# Mutating a nanobody against a plasmid stabilization protein

How should a binder cover a surface where oily side chains lie beside charged and polar ones? Burying nonpolar groups is generally favorable, but taking water away from polar groups has a cost. A site formed largely by helices and strands on a plasmid stabilization system protein from Sphingobacteriaceae poses this problem to a nanobody. All structures and outcomes here are computed, with no experiment behind them.

Target sequence: MSHPISVSKTALETFETIRNQIRERLGKKAVEDFERNTIKILTLIQQSPYMYKETELNPNIRKGLIKKVSSVFYEIKSDRIEVLFFWDNRQEPML

Starting nanobody: QVQLQESGGGLVQAGGSLRLSCAASGNTFSILVMGWYRQAPGKEREFVAGINVLGIADYADSVKGRFTISRDNAKNTVYLQMNSLKPEDTAVYYCAVGSGATITSRSDVDYWGQGTQVTVSS

Structure prediction before any mutation:
Amino acid sequence: MSHPISVSKTALETFETIRNQIRERLGKKAVEDFERNTIKILTLIQQSPYMYKETELNPNIRKGLIKKVSSVFYEIKSDRIEVLFFWDNRQEPML
Amino acid sequence: QVQLQESGGGLVQAGGSLRLSCAASGNTFSILVMGWYRQAPGKEREFVAGINVLGIADYADSVKGRFTISRDNAKNTVYLQMNSLKPEDTAVYYCAVGSGATITSRSDVDYWGQGTQVTVSS
């Protein structure tokens, strides 16, 4: 079933950090691509929340992939899907 | 329980510009996506542009490169800068807000504005 998405403050902060890093390193076109792919993944998660497996270290948290660049971590709650944070896949894995 | 106040519509010559605004008030805690739809006479209401709290924007193909959407999260206000306007852009423009990831489908829109007329003369 489709649920509304909520976005945590941490998710806003981590997304902006990654977007700024992409802009600085790769320029405007790469930022536009990252933004488009992020929308695609959030839309897929909203349509099929269970399509991504739970993480091993945090069984309530699921990890979606935004191409090879970034990951989005989210939790399925009874009334919503909560986006917890974004992670730059070029950094050390967090989970 | 959300009120939407649109402004900025009007009459403009082809090639001109307009800037639309929509301020949301009331119980706005769950508004994630704000944007615009439009409806020309005899046509269905169609998606124009949307932007979420992350600053991720999406545009209809017909307006890409000419329209720019932006938002001010502190004011719960969305803006649509419309440049290089064409007679085909003539429509009532509706502010649209939703609590999901996008508002590209009309079923994803939770609240609609009353609309503001944009008329582009040739």
């Amino acid at each position: 079933m489709s649920h509304p998405i909520s976005v945590s403050k941490t998710a806003l902060e981590t997304f902006e950090t990654i977007r700024n890093q992409i802009r600085e390193r790769l320029g405007k076109k790469a930022v536009e691509d990252f933004e488009r792919n992020t929308i695609k993944i959030l839309t897929l998660i909203q349509q099929s929340p269970y399509m991504y497996k739970e993480t091993e270290l945090n069984p309530n948290i699921r990890k979606g992939l935004i191409k090879k660049v970034s990951s989005v971590f989210y939790e399925i709650k009874s009334d919503r899907i909560e986006v917890l944070f974004f992670w730059d896949n070029r950094q050390e894995p967090m989970l | 329980q959300v009120q939407l106040q649109e402004s900025g519509g009007g009459l403009v010559q082809a090639g001109g510009s307009l800037r639309l605004s929509c301020a949301a008030s009331g119980n706005t805690f769950s508004i994630l996506v704000m944007g615009w739809y439009r409806q020309a006479p005899g046509k269905e209401r169609e998606f124009v542009a949307g932007i979420n709290v992350l600053g991720i924007a999406d545009y209809a193909d017909s307006v890409k490169g000419r329209f720019t959407i932006s938002r001010d999260n502190a004011k719960n206000t969305v803006y649509l800068q419309m440049n290089s306007l064409k007679p085909e852009d003539t429509a009532v423009y509706y502010c649209a807000v939703g609590s999901g990831a996008t508002i590209t489908s009309r079923s994803d829109v939770d609240y609609w504005g009353q609309g503001t007329q944009v008329t582009v003369s040739s």

Residues are numbered sequentially along each chain, without an antibody numbering scheme. Each trial mutates the reference, meaning the best design so far.

## Trial 1: S30G

Binder Ser30, in the CDR1 loop, has no steady target contact. What does S30G do to predicted affinity?

Result: It raises it, and the variant becomes the reference. Gly30 grazes target Pro4 and Ile5. Binder Phe29 now meets target Arg80, binder Ala101 meets target Thr43, and binder Ser99 gains a backbone hydrogen bond to target Gln46. Glycine's flexibility may let the loops settle closer.

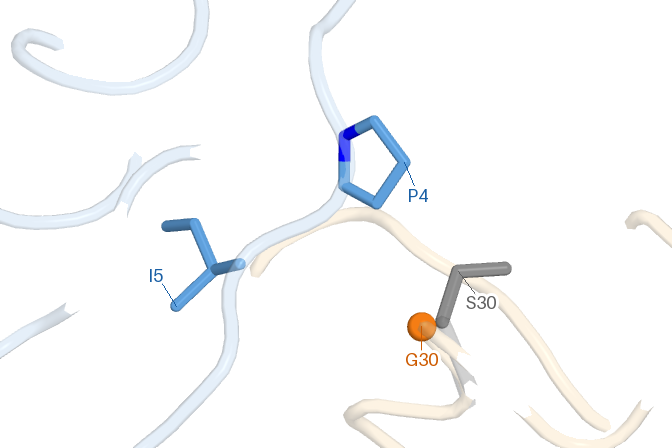
S30G near target Pro4 and Ile5, with the old binder overlaid on the new pose (old side chain gray, new residue orange, target blue). Here and below, any dashes link polar atoms that lie close in one sampled model; the text goes by what most predictions agree on, which may be fewer bonds.

## Trial 2: L32Y+I56G

Binder Leu32 rests on target Ile5, while Ile56 in CDR2 covers target Phe15, Glu35, Thr38 and Ile39. Is this variant expected to keep, gain or lose binding?

Result: It is likely to lose heavily, and is dropped. No reliable pose emerges. Removing isoleucine's broad packing could be responsible, but the mutations are not separated.

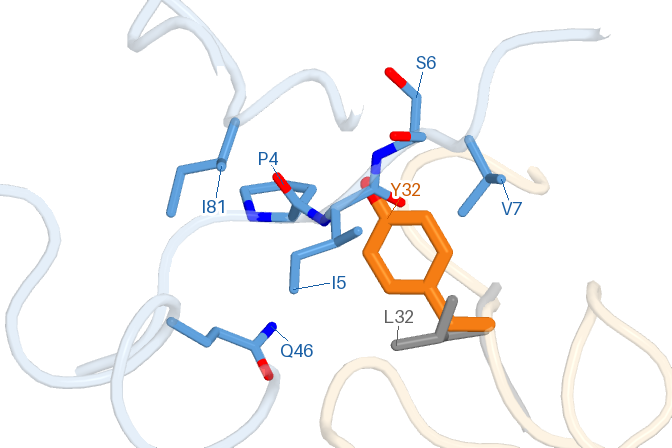
L32Y overlaid on the earlier pose, near target Ile5, Val7 and Gln46.

## Trial 3: S99P

Binder Ser99, in CDR3, makes a backbone hydrogen bond to target Gln46. True or false: S99P and the reference are predicted to bind about equally?

Result: True, and the reference stays. Pro99 only brushes Gln46, and binder Ala101 loses its packing against target Leu42 and Thr43. The contacts do not explain why this costs so little.

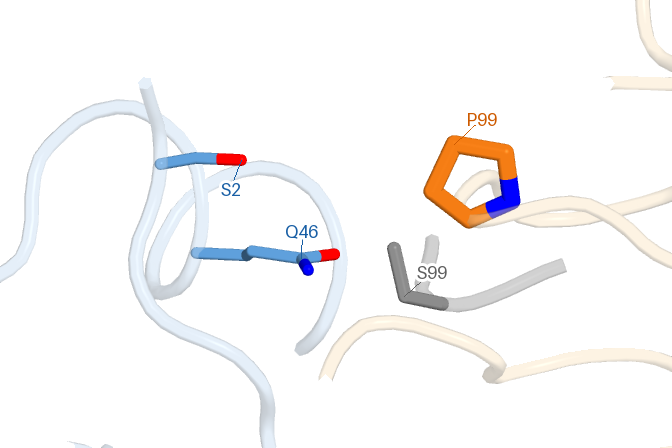
S99P beside target Ser2 and Gln46.

## Trial 4: L54Y+A101Y

Binder Leu54, in CDR2, nestles against target Leu12, Phe15 and Phe86; binder Ala101, in CDR3, meets target Leu42 and Thr43. What is the expected binding outcome?

Result: Likely severely impaired, with no dependable pose, so neither mutation is kept. Either tyrosine might be too bulky or polar for its surroundings.

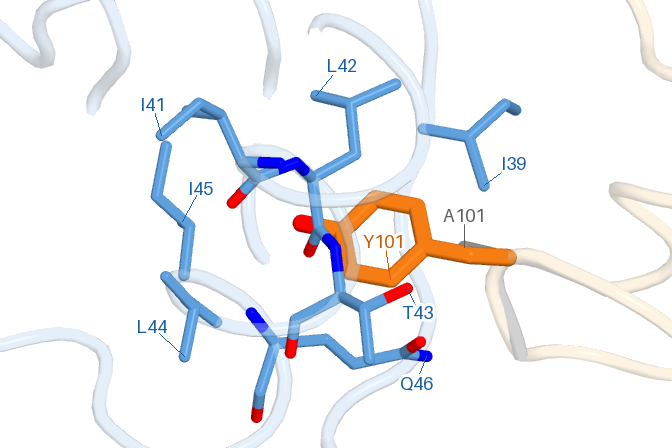
A101Y overlaid on the earlier pose, near target Ile39, Leu42 and Thr43.

## Trial 5: I56L

Binder Ile56 lies across target Phe15, Glu35, Thr38 and Ile39. What does its isomer leucine do to modelled affinity?

Result: It lowers it, so Ile56 stays. Leu56 retains only Phe15 and Glu35. The pose shifts, bringing binder Asn52 and Leu54 against target Ile39 but breaking contacts with target Arg80, Gln46 and Leu42. Isoleucine's branch near the backbone probably fits this helical surface better.

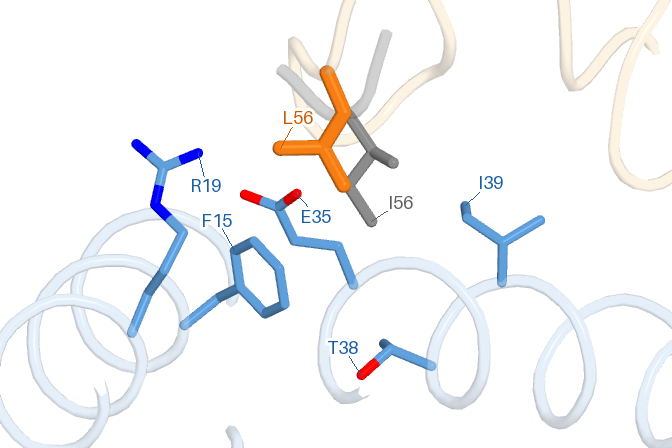
I56L among target Phe15, Glu35, Thr38 and Ile39.

## Trial 6: L54H

Binder Leu54 touches the nonpolar target residues Leu12, Phe15 and Phe86. Should we expect L54H to keep, gain or lose binding?

Result: A large loss is predicted, and Leu54 stays. No convincing pose forms, plausibly because histidine's ring nitrogens lack partners in this oily patch.

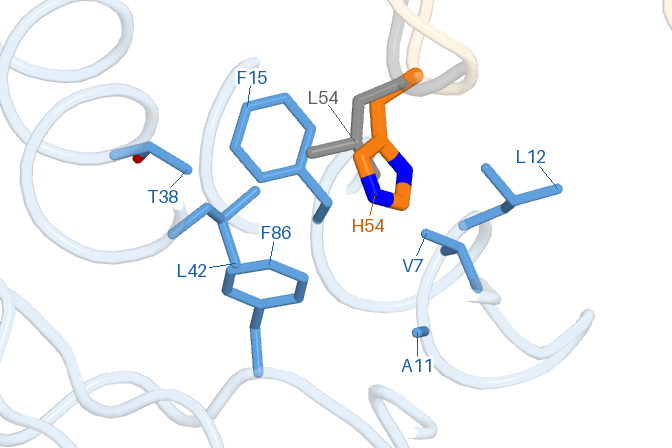
L54H overlaid on the earlier pose, among target Leu12, Phe15 and Phe86.

## Trial 7: A101K

Binder Ala101 sits against target Leu42 and Thr43. True or false: A101K leaves predicted binding about the same?

Result: False; predicted binding is far worse, and the mutation is discarded. Without a reliable pose, one inference is that lysine's charge is costly to bury against this helix.

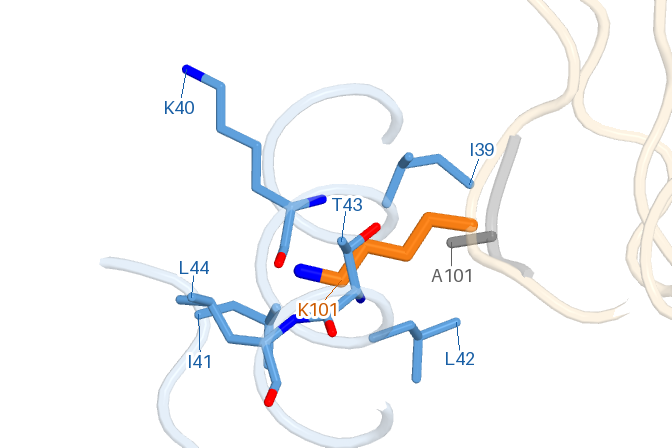
A101K overlaid on the earlier pose, near target Ile39, Leu42 and Thr43.

## Trial 8: L32I

Binder Leu32, in CDR1, leans on target Ile5. How is L32I expected to bind relative to the reference?

Result: Likely worse, so Leu32 stays. Ile32 only skims target Ile5 and Gln46. In the shifted pose, binder Ile56 yields target Thr38 and Ile39 to binder Leu54, and binder Phe29 leaves target Arg80. Branching near the backbone seems to fit poorly here.

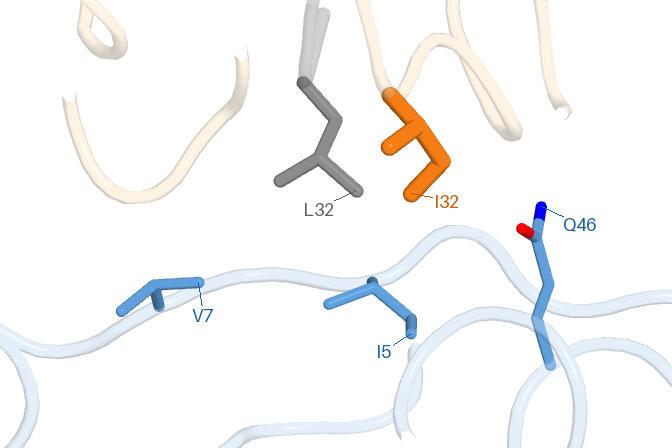
L32I near target Ile5, Val7 and Gln46.

## Trial 9: L32Y+A101I

Binder Leu32 contacts target Ile5, and binder Ala101 contacts target Leu42 and Thr43. What does enlarging both do to computed affinity?

Result: It leaves it about unchanged, and the reference stands. Tyr32 keeps Ile5, while Ile101 reaches target Ile5, Ile39 and Leu42. Both positions apparently accept some uncharged bulk, which casts suspicion on I56G in trial 2.

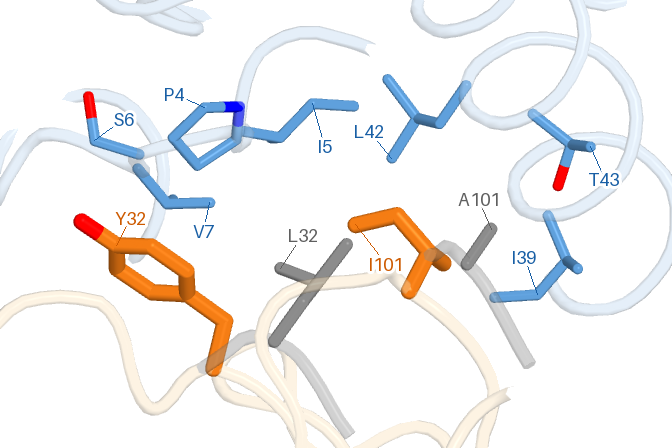
L32Y+A101I with target Ile5, Ile39, Leu42 and Thr43.

## Trial 10: S99P+D108S

Binder Ser99 has its backbone hydrogen bond to target Gln46, whereas Asp108, also in CDR3, has no lasting target contact. Is the variant expected to keep, gain or lose binding?

Result: Likely to keep it; neither mutation is adopted. Pro99 retains the bond this time, and Ser108 makes no steady contact. Binder Ala101 trades target Leu42 and Thr43 for Ile39, which binder Thr102 also meets, perhaps an even exchange.

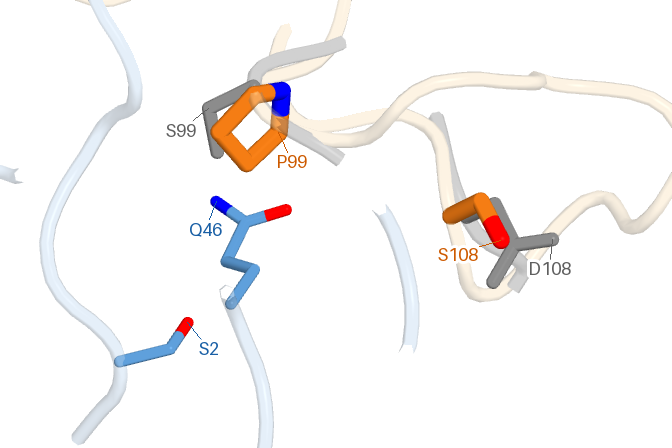
S99P+D108S with target Ser2 and Gln46.

## Trial 11: L54G+S99N

Binder Leu54 engages target Leu12, Phe15 and Phe86, and binder Ser99 bonds to target Gln46. True or false: this variant matches the reference in modelled binding?

Result: False; it is predicted to bind far worse and is dropped. No trustworthy pose appears. Losing leucine's nonpolar surface is a likely cause, though not isolated here.

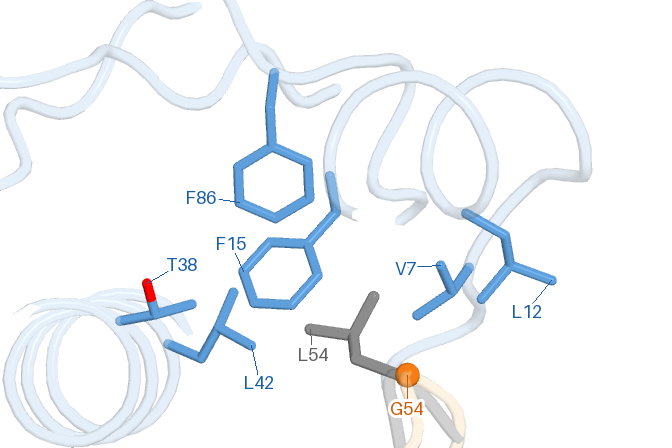
L54G overlaid on the earlier pose, facing target Leu12, Phe15 and Phe86.

## Trial 12: F29Q+S99N

Binder Phe29, in CDR1, lies against target Arg80, and binder Ser99 bonds to target Gln46. What binding outcome is expected?

Result: Likely comparable to the reference, which stays. Gln29 grazes target Ile5, and Asn99 preserves the backbone bond. The Arg80 contact looks dispensable, and tolerance of asparagine points to L54G in trial 11.

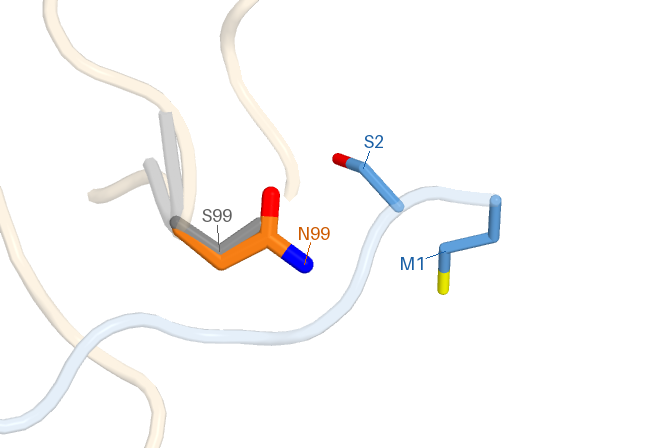
S99N near target Met1 and Ser2.

## Trial 13: F29L+G100T

Binder Phe29 touches target Arg80, while Gly100 in CDR3 just reaches target Gln46. What do these mutations do to predicted affinity?

Result: They raise it, and both enter the reference. Leu29 has no steady contact, Thr100 only brushes Gln46, and binder Ala101 loses its packing on target Leu42. The contacts do not explain the gain, and neither mutation can take sole credit.

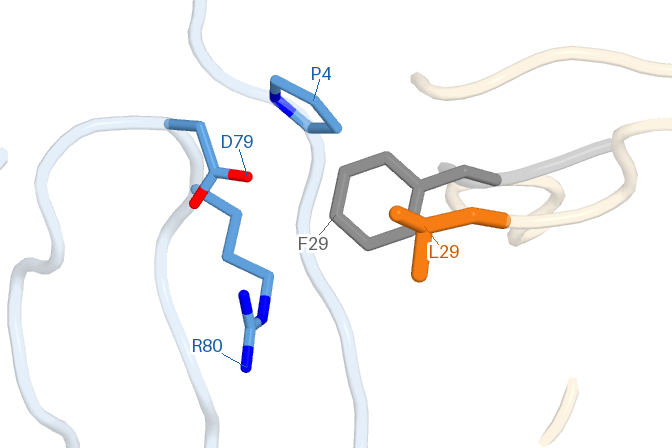
F29L near target Pro4, Asp79 and Arg80.

## Trial 14: L54V

Binder Leu54 now presses on target Phe15 and Phe86, with a backbone hydrogen bond to target Arg19. Is L54V expected to keep, gain or lose binding?

Result: It is likely to lose a great deal, so Leu54 remains. No reliable pose is found. Valine is nonpolar but shorter, suggesting that reach and shape matter too.

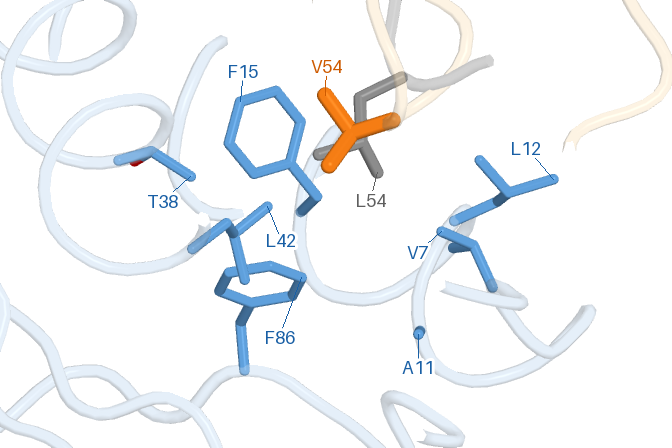
L54V overlaid on the earlier pose, near target Leu12, Phe15 and Phe86.

## Trial 15: N52L

Binder Asn52, in CDR2, lightly touches target Ile39. True or false: N52L and the reference are predicted to bind about equally?

Result: False; the variant is predicted to bind far better and becomes the reference. Leu52 grazes target Ile39 and Leu42, while binder Leu54 loses its bond to target Arg19. Such light contacts hardly explain the gain, but replacing an amide beside oily residues may make water cheaper to exclude.

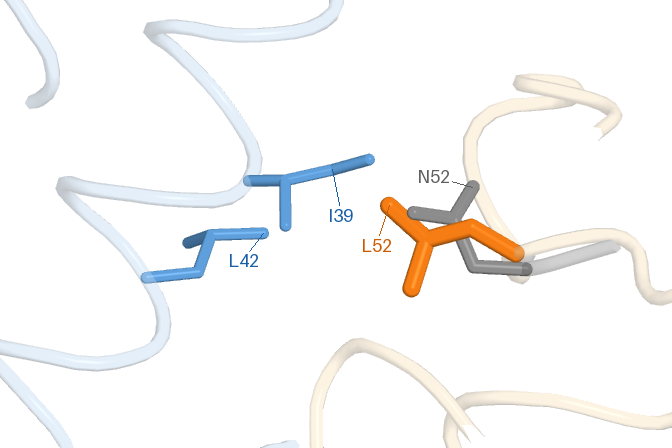
N52L beside target Ile39 and Leu42.

## Trial 16: G55E

Binder Gly55, in CDR2, forms a backbone hydrogen bond to target Arg19. What is the expected outcome with glutamate?

Result: Likely comparable binding, so Gly55 stays. The bond persists, binder Leu54 regains its own to Arg19, and binder Leu29 meets target Arg80. No salt bridge appears, which may be why the charge adds little.

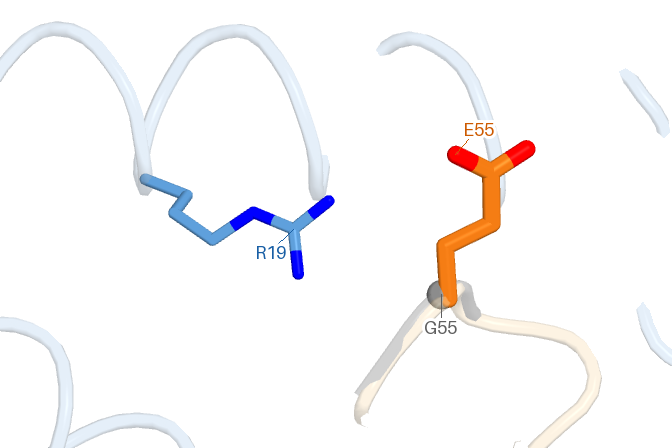
G55E beside target Arg19.

## Trial 17: S99R+T102D

In CDR3, Ser99 bonds to target Gln46 and Thr102 skims target Ile39. What does this pair of mutations do to modelled affinity?

Result: It raises it, and both are carried forward. Arg99 keeps the backbone bond, Asp102 has no steady contact, and binder Ile103 now settles against Ile39. The pair may rearrange the loop to offer that nonpolar contact.

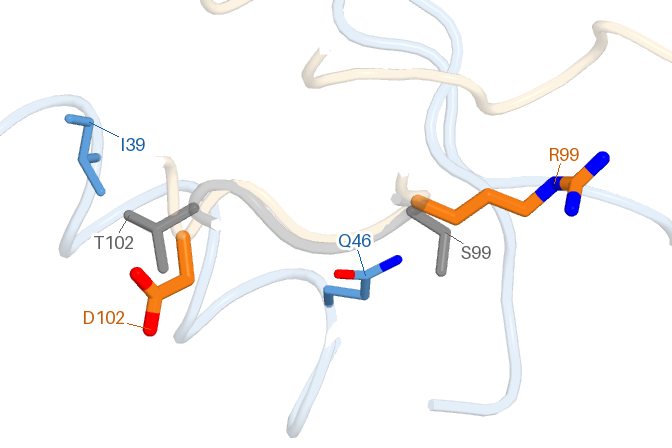
S99R+T102D with target Ile39 and Gln46.

## Trial 18: G55E+A101E

Binder Gly55 bonds to target Arg19, and binder Ala101 now lightly touches target Ile39, Leu42 and Thr43. Is the variant expected to keep, gain or lose binding?

Result: It is likely to lose heavily, and is dropped. Glu55 keeps the backbone bond. Glu101 lies against Ile39 and hydrogen-bonds to Thr43, but binder Ile103 loses Ile39. Since G55E alone is neutral in trial 16, charge at binder position 101 is the likelier cause, as with lysine.

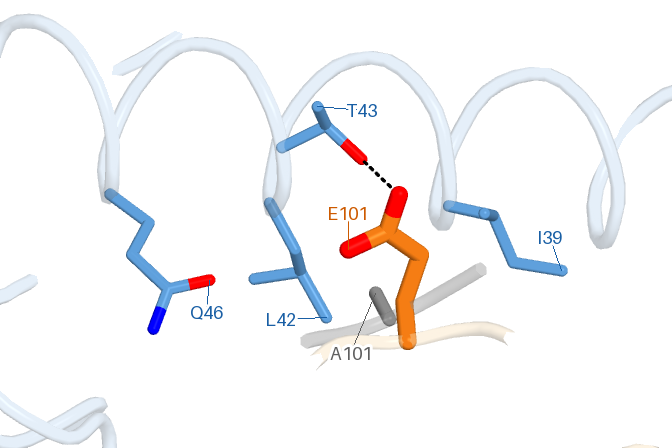
A101E among target Ile39, Leu42, Thr43 and Gln46.

## What this target wants from a binder

The best design comes from trial 17 and carries F29L+S30G+N52L+S99R+G100T+T102D. It is predicted to bind far better than the start, with a confidently modelled interface.

Final nanobody: QVQLQESGGGLVQAGGSLRLSCAASGNTLGILVMGWYRQAPGKEREFVAGILVLGIADYADSVKGRFTISRDNAKNTVYLQMNSLKPEDTAVYYCAVGRTADITSRSDVDYWGQGTQVTVSS

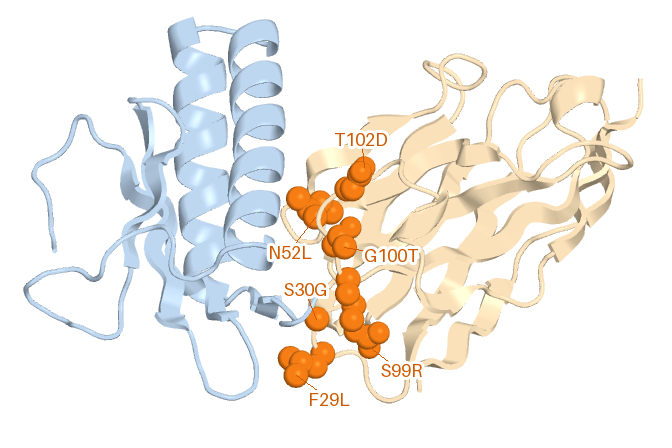
The final complex, with the target pale blue, the binder pale orange and side chains that differ from the start as orange spheres.

The predictions favor a closely fitted, nonpolar CDR2: Leu54 on target Phe15 and Phe86, Ile56 across target Phe15, Glu35, Thr38 and Ile39, Val53 on target Val7, and Leu52 beside target Ile39 and Leu42. Around this core, binder Leu32 and Ile103 cover target Ile5 and Ile39, respectively.

Backbone hydrogen bonds link binder positions 55 and 99 to target Arg19 and Gln46, and both positions accept different side chains. The predictions also favor binder Gly30, while F29L+G100T and S99R+T102D are supported only as pairs.

They argue against charge at binder position 101, isoleucine at 32, and every tested replacement of Leu54 or Ile56. Even a swap between similar nonpolar residues can weaken predicted binding here, so side-chain shape deserves as much attention as polarity.